Editing a minibinder against a gammaproteobacterial peptidase

The target is a peptidase from Gammaproteobacteria, possibly one domain of it: MTYCLAACVDDGLVFVSDSRTNAGIDQLGVNSKMHAFTDLPGRFFTLLSAGNLATTQAVVARLRRDIRENAKTSLATLDRIRDAADYVGTINRKIVEKYGIESAEEEFVPSADFVFGGQIGTHPHALFHIYAQGNHISSTSMVPFLQIGEQKYGRPILDRIVQMRSSLETAALCGLVSMDSTMRSNASVGPPIELMMYRASSTAPPIHIVYGEDHPYLRTIRESWAVNIRRAFDELPPISLPEGSVHLVDS

The starting minibinder is: MRFKSPEELAVYFYLEQGFLRAEIDYNYRTDKYTVKLTRPNGDVAYAYEQDSDDDDDDEYMDVEIIYER

Modelled complex:
Amino acid sequence: MTYCLAACVDDGLVFVSDSRTNAGIDQLGVNSKMHAFTDLPGRFFTLLSAGNLATTQAVVARLRRDIRENAKTSLATLDRIRDAADYVGTINRKIVEKYGIESAEEEFVPSADFVFGGQIGTHPHALFHIYAQGNHISSTSMVPFLQIGEQKYGRPILDRIVQMRSSLETAALCGLVSMDSTMRSNASVGPPIELMMYRASSTAPPIHIVYGEDHPYLRTIRESWAVNIRRAFDELPPISLPEGSVHLVDS
Amino acid sequence: MRFKSPEELAVYFYLEQGFLRAEIDYNYRTDKYTVKLTRPNGDVAYAYEQDSDDDDDDEYMDVEIIYER
Repeated sequence: MTYCLAACVDDGLVFVSDSRTNAGIDQLGVNSKMHAFTDLPGRFFTLLSAGNLATTQAVVARLRRDIRENAKTSLATLDRIRDAADYVGTINRKIVEKYGIESAEEEFVPSADFVFGGQIGTHPHALFHIYAQGNHISSTSMVPFLQIGEQKYGRPILDRIVQMRSSLETAALCGLVSMDSTMRSNASVGPPIELMMYRASSTAPPIHIVYGEDHPYLRTIRESWAVNIRRAFDELPPISLPEGSVHLVDS
Repeated sequence: MRFKSPEELAVYFYLEQGFLRAEIDYNYRTDKYTVKLTRPNGDVAYAYEQDSDDDDDDEYMDVEIIYER
């Protein structure tokens, strides 16, 4: 199981991912789901992956190969971030199709999806969800984040906290709380937890922090959030039962 | 060297020496951090938390830095 999220705020991009993988019923593993492309002059990209591991690895390997081999079309050569998202989507679709054809079973689809974000030159930074079919959607000013994998437990805090005007630091902290909320409810999502922060239109490259197992800061966030959520609940008005609250019994 | 947290250490080495990636590991038995720092070119450095010589250092961590290739 996977949980990855990213935020696109005015000041830049934040990416958060888990590293827990299931290699089978009795096999748990660690594999990074955050793939950065930071050694490209005037460009920054990061890709978060979910789904079939062979498919996601093949997509990333092709993206890196095209850069290394100076392909006509690559993350090193495209002029617009949306065209880069189209290019990543095209590669994803082709690999999903290839691996689907090689499968013995028609119903098996080794699908993958990605959160892809970055900035090219002086053009605006952006964030896209890339689907198995190769199409994509972008984040919006109303919903300035995207999620892949186990998103239902982490969505509520993002909805309440992250706005376009949020600082990178606020978006990053909210992303870590969102990850913690997911880990509490899904044991298949877990450390190492990766955080990347990129300041838009800056010459400074992104910073990438990997939190290992049992990191005290993550434990502090978990404990503080639990205490504060409980306090907030305890301060709600008590439930009142309305007169005639039962309309039809056994109808 | 002395920092308030491994995160502050990570930011310092990012700003001063271009180590973009910091892997922070905590050993609960020793109550000490190890941070692996990596540059885009593959250069690696390690920060190992040490015992402090200062009696009032609850808010700080002392580290030894070892550079490798």

All structures here, and the effects of every sequence change, are computed predictions rather than measurements.

1. Problem: The starting binder is the first template, meaning the best design so far. What follows from changing its Ala10 to Phe and Tyr33 to Val? Solution: Binding is predicted to diminish sharply. Ala10, in the first helix, only grazes target Ile207, while Tyr33, in the third strand, rests on target Pro216. The variant cannot be placed reliably. Phe may crowd the interface, or Val may fall short of the proline.

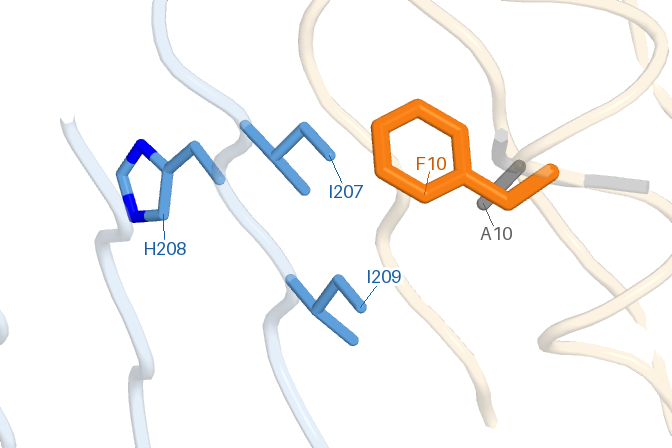
Ala10 to Phe near target Ile207, His208 and Ile209, with the old side chain gray, the new one orange and target residues blue. Throughout, dashed lines are the polar contacts of just the one model drawn; the text counts only contacts that most of the models share.

2. Problem: How does the binder fare with Glu7 to Val and Tyr33 to Glu? Solution: It is far less likely to bind, by the model, and its position becomes uncertain. The template's helical Glu7 lies against target Tyr211 and hydrogen-bonds to target His215. Val cannot make that bond, and Glu33 lacks a ring to cover target Pro216. Either loss could matter.

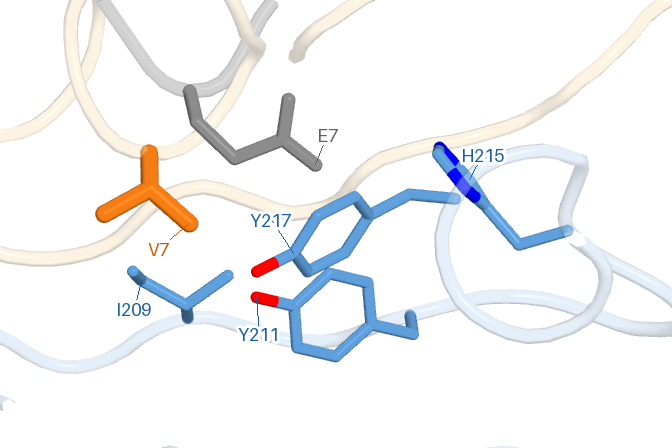
Glu7 to Val beside target Ile209, Tyr211, His215 and Tyr217.

3. Problem: What about Glu23 to Trp and Ile24 to Phe, in the binder's second strand? Solution: The pair is predicted to be very damaging. In the template, Glu23 contacts target Val210, and Ile24 nestles against target Ile209 and His215 while its backbone hydrogen-bonds to target Val210 and Gly212. No dependable complex emerges, perhaps because bulky rings disturb this close pairing of strands.

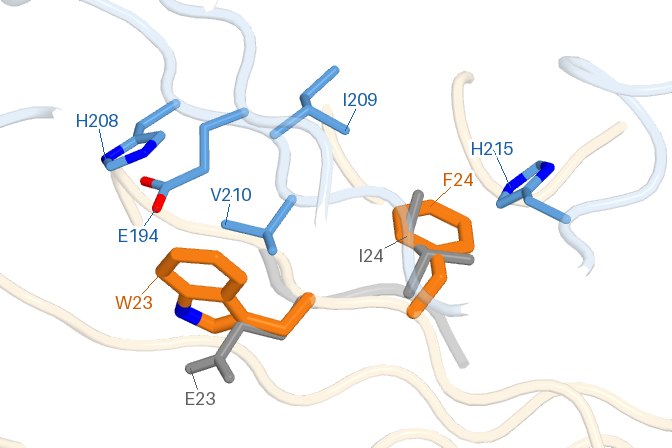
Ile24 to Phe and Glu23 to Trp, laid onto the earlier pose near target Ile209, Val210 and His215.

4. Problem: What is the effect of Leu15 to Glu in the binder's first helix, with Glu59 to Leu in a loop? Solution: These edits are predicted to diminish binding. Neither position touches the target consistently before or after, so contacts do not explain the result.

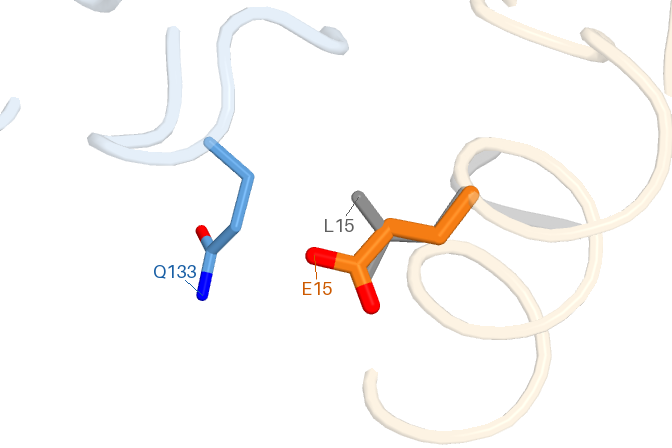
Leu15 to Glu near target Gln133, with the old binder laid onto the new pose.

5. Problem: How do the binder edits Glu23 to Gln and Asp53 to Glu compare with the template? Solution: They are predicted to boost binding, and both are carried forward. Gln23 keeps the contact with target Val210, with a similar shape but no charge. Loop position 53 has no lasting target contact in either form. The source of the gain is unclear.

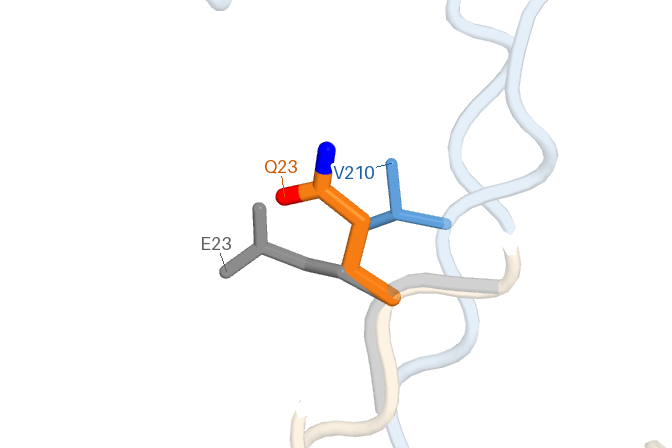
Glu23 to Gln beside target Val210.

6. Problem: What happens with Phe13 to Leu in the binder's first helix and Ile66 to Glu in its fifth strand? Solution: The edits are predicted to be tolerated, with little change, so the template stays. Neither position engages the target steadily, before or after. Binder Val11 gains a contact with target Ile207, without evident benefit.

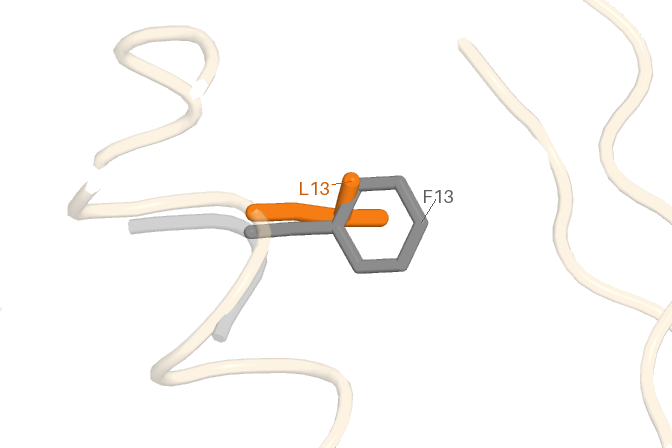
Phe13 to Leu, with no target residue close enough to draw.

7. Problem: And Arg21 to Val with Tyr26 to Phe, both in the binder's second strand? Solution: This variant is about as likely to bind, by the model, and is not adopted. Val21 meets target His208 as Arg did, and Phe26 still lies on target Pro216. Neither the arginine's charge nor the tyrosine's hydroxyl seems essential.

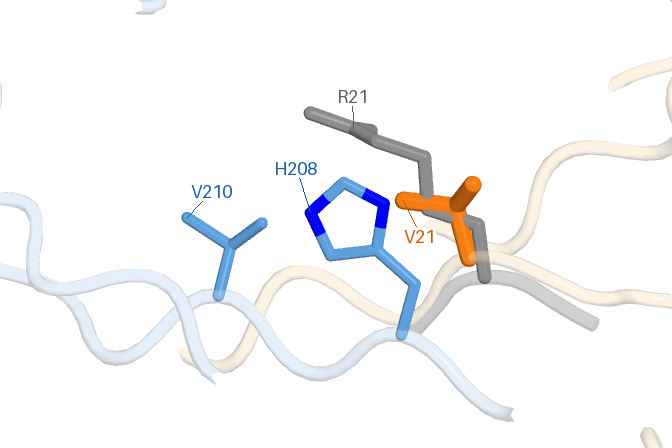
Arg21 to Val beside target His208 and Val210.

8. Problem: How does the binder respond to Pro6 to Ser and Tyr26 to Pro? Solution: Predicted binding falls steeply, and the model finds no trustworthy placement. Helical Pro6 only brushes target His215 in the template, whereas Tyr26 contacts target Pro216. Proline at 26 removes both the ring that Phe preserved and a backbone NH, which could disrupt the strand, though Ser6 may also contribute.

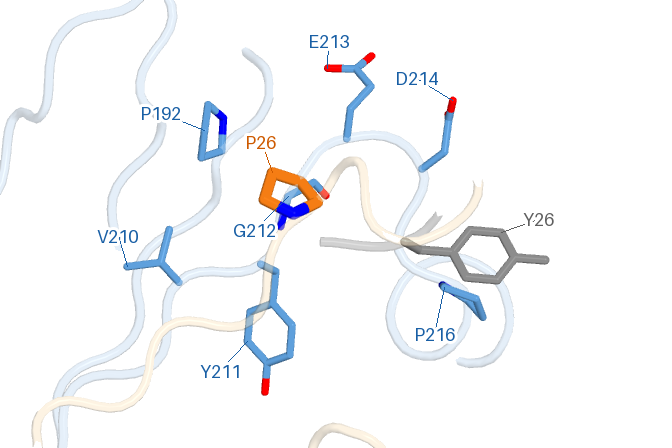
Tyr26 to Pro, laid onto the earlier pose near target Gly212, Asp214 and Pro216.

9. Problem: What comes of Pro40 to Leu, in a binder loop, together with Ile66 to Val? Solution: The variant is less likely to bind, by the model. Pro40 scarcely reaches target Asp39, while Leu settles against target Thr38 and Asp39. Position 66 still has no regular target contact. These polar neighbours may offer leucine little, but the edits cannot be separated.

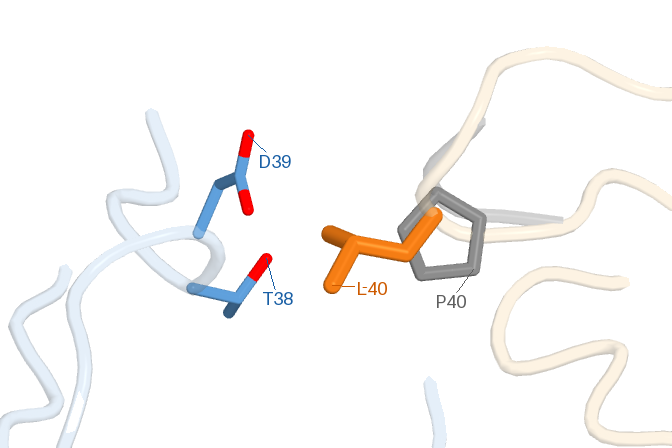
Pro40 to Leu beside target Thr38 and Asp39.

10. Problem: What do Gln23 to Tyr and Pro40 to His do to the binder? Solution: They are predicted to diminish binding greatly. Tyr23 keeps the contact with target Val210 and extends to target Pro192 and Gly212, while His40, like Pro, only skims target Asp39. Broader contact need not help: taken with the Trp variant, this suggests that large rings suit position 23 poorly.

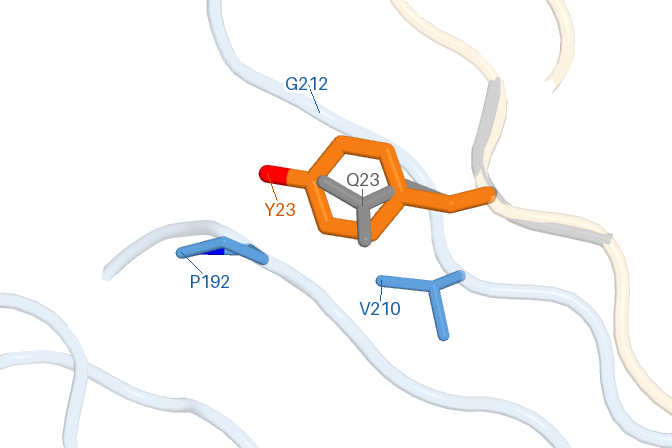
Gln23 to Tyr among target Pro192, Val210 and Gly212.

11. Problem: How does a binder with Tyr14 to Phe and Tyr33 to Leu perform? Solution: The combination is predicted to be highly damaging, leaving its docking unresolved. The template's helical Tyr14 leans on target Pro205 and Ile207 and hydrogen-bonds to the backbone of Pro205, which Phe cannot do without a hydroxyl. Leu33 also removes the ring beside target Pro216. Every Tyr33 replacement fares badly, though always alongside another edit.

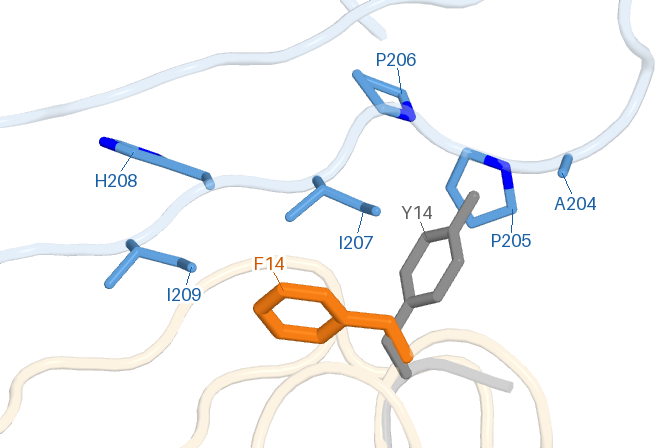
Tyr14 to Phe near target Pro205, Pro206 and Ile207.

12. Problem: What results from Leu20 to Pro and Pro40 to Leu, both in binder loops? Solution: The pair is predicted to be advantageous and enters the template. Pro20 retains the contact with target Pro205 and the backbone hydrogen bond to target His208, and may stiffen the approach to the second strand. Leu40 now meets target Pro205, a more hydrophobic partner than in variant 9, so its value may depend on context. Relative to the previous template, binder Glu7 also gains contact with target Tyr217, and binder Ile24 with target Ile209.

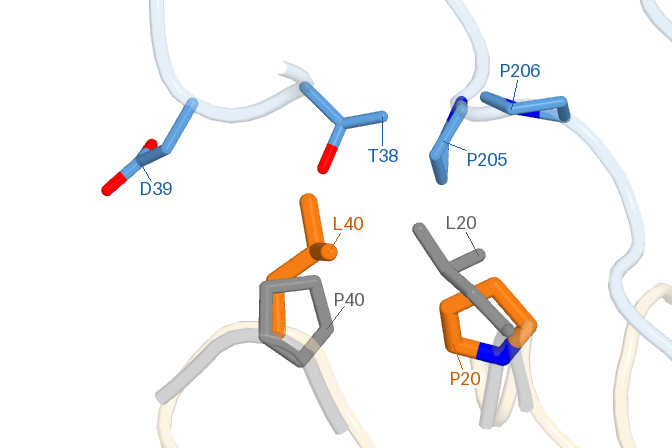
Leu20 to Pro and Pro40 to Leu, with target Thr38, Asp39, Pro205 and Pro206.

13. Problem: What is the outcome of Glu7 to Asp with Tyr28 to Glu, the latter in a binder loop? Solution: The model makes this variant much less likely to bind. The shorter Asp7 touches and hydrogen-bonds to target Tyr211, but loses the bond to target His215 and the contact with target Tyr217. Tyr28 has no stable target partner, whereas Glu28 sits against target Asp214, where like charges probably repel.

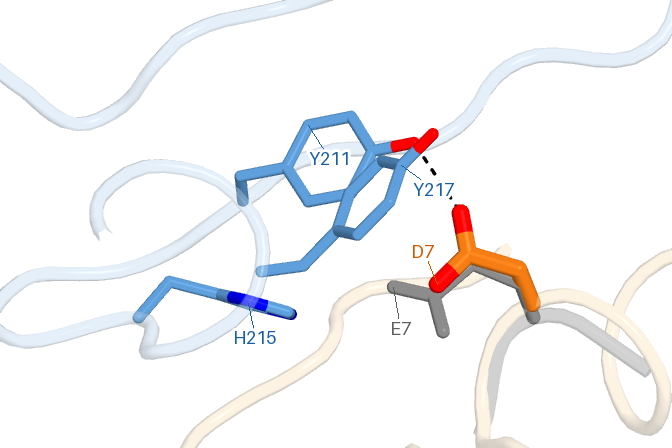
Glu7 to Asp beside target Tyr211, His215 and Tyr217.

14. Problem: How do Gln23 to Asp and Tyr28 to Arg affect the binder? Solution: Together they are predicted to boost binding, and this variant becomes the template. Asp23 maintains the contact with target Val210. Arg28 forms a salt bridge with target Asp214, which binder Tyr26 now touches too. The contrast with Glu28 suggests that opposite charges help here, although Asp23 may share the credit.

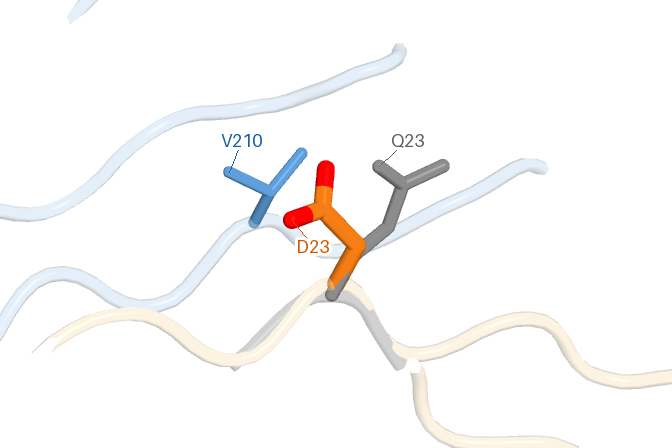
Gln23 to Asp beside target Val210.

15. Problem: What happens when the binder takes Glu7 to Lys and Arg21 to His? Solution: A large drop in binding is predicted, with no reliable arrangement of the chains. Lys reverses the charge of a residue that fits among target Tyr211, His215 and Tyr217. His21 alters the side chain facing target His208. Since Val is tolerated at 21, Lys7 is the likelier cause, but this is unproven.

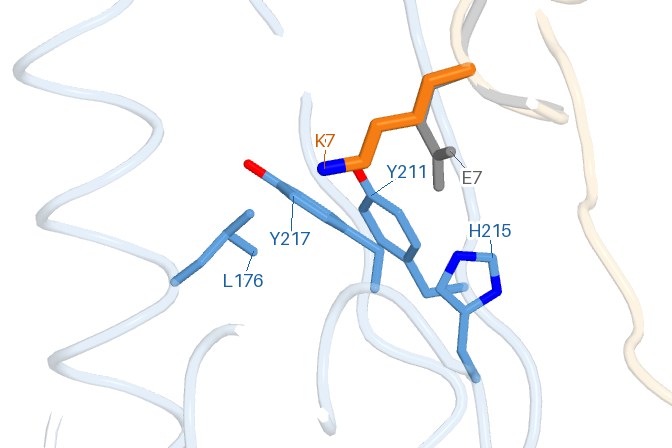
Glu7 to Lys, laid onto the earlier pose near target Leu176, Tyr211, His215 and Tyr217.

16. Problem: How does Glu7 to Asp fare in the binder alongside Arg21 to Tyr? Solution: This pairing is predicted to be severely damaging, and the binding position is in doubt. Asp keeps the charge but, as variant 13 suggests, may be too short to reach target His215. Tyr21 could also fit poorly against target His208. The template is unchanged.

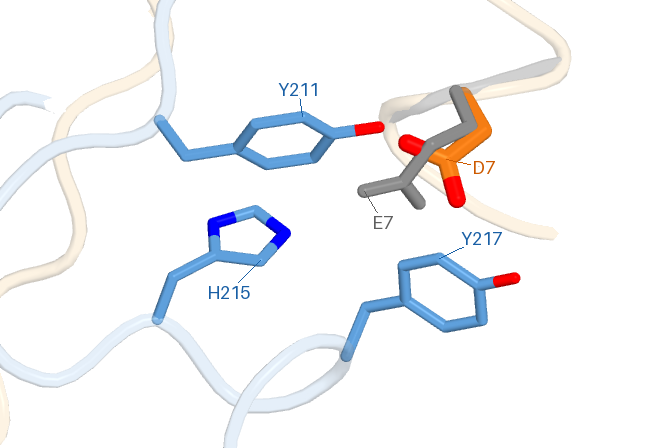
Glu7 to Asp, laid onto the earlier pose near target Tyr211, His215 and Tyr217.

The best design overall is variant 14, which is far more likely to bind than the starting binder, by the model, and has a confidently predicted interface. It carries Leu20 to Pro, Glu23 to Asp, Tyr28 to Arg, Pro40 to Leu and Asp53 to Glu.

Its sequence is: MRFKSPEELAVYFYLEQGFPRADIDYNRRTDKYTVKLTRLNGDVAYAYEQDSEDDDDDEYMDVEIIYER

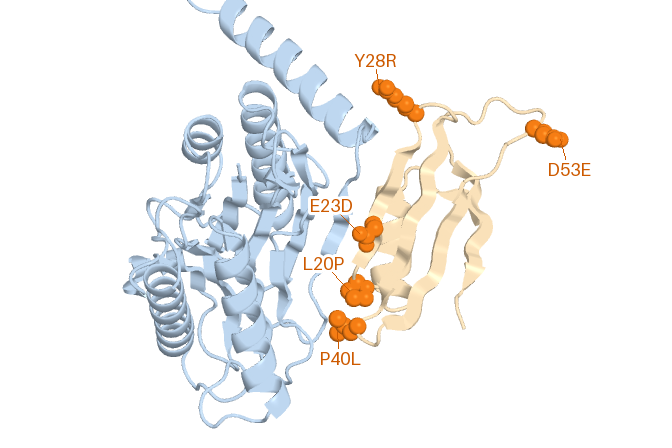
The whole final complex, with the target pale blue, the binder pale orange and side chains that differ from the start as orange spheres.

The predictions favor a binder that pairs with the target's strand, using the backbone of binder Pro20, Ala22 and Ile24 to hydrogen-bond along target His208, Val210 and Gly212. At one end, they favor binder Tyr14, with its hydroxyl, and the nonpolar Pro20 and Leu40 around target Pro205. At the other, they favor Glu7 reaching target His215, aromatic rings at binder positions 26 and 33 against target Pro216, and a positive residue at 28 opposite target Asp214. Between these, binder position 24 suits Ile, 23 suits a modest polar side chain such as Asp or Gln, and 21 accepts Arg or Val.

Because the edits come in pairs, these preferences remain inferences. The predictions argue against large rings at binder positions 10, 23 and 24, proline at 26, negative charge at 28, and replacing Glu7, Tyr14 or Tyr33.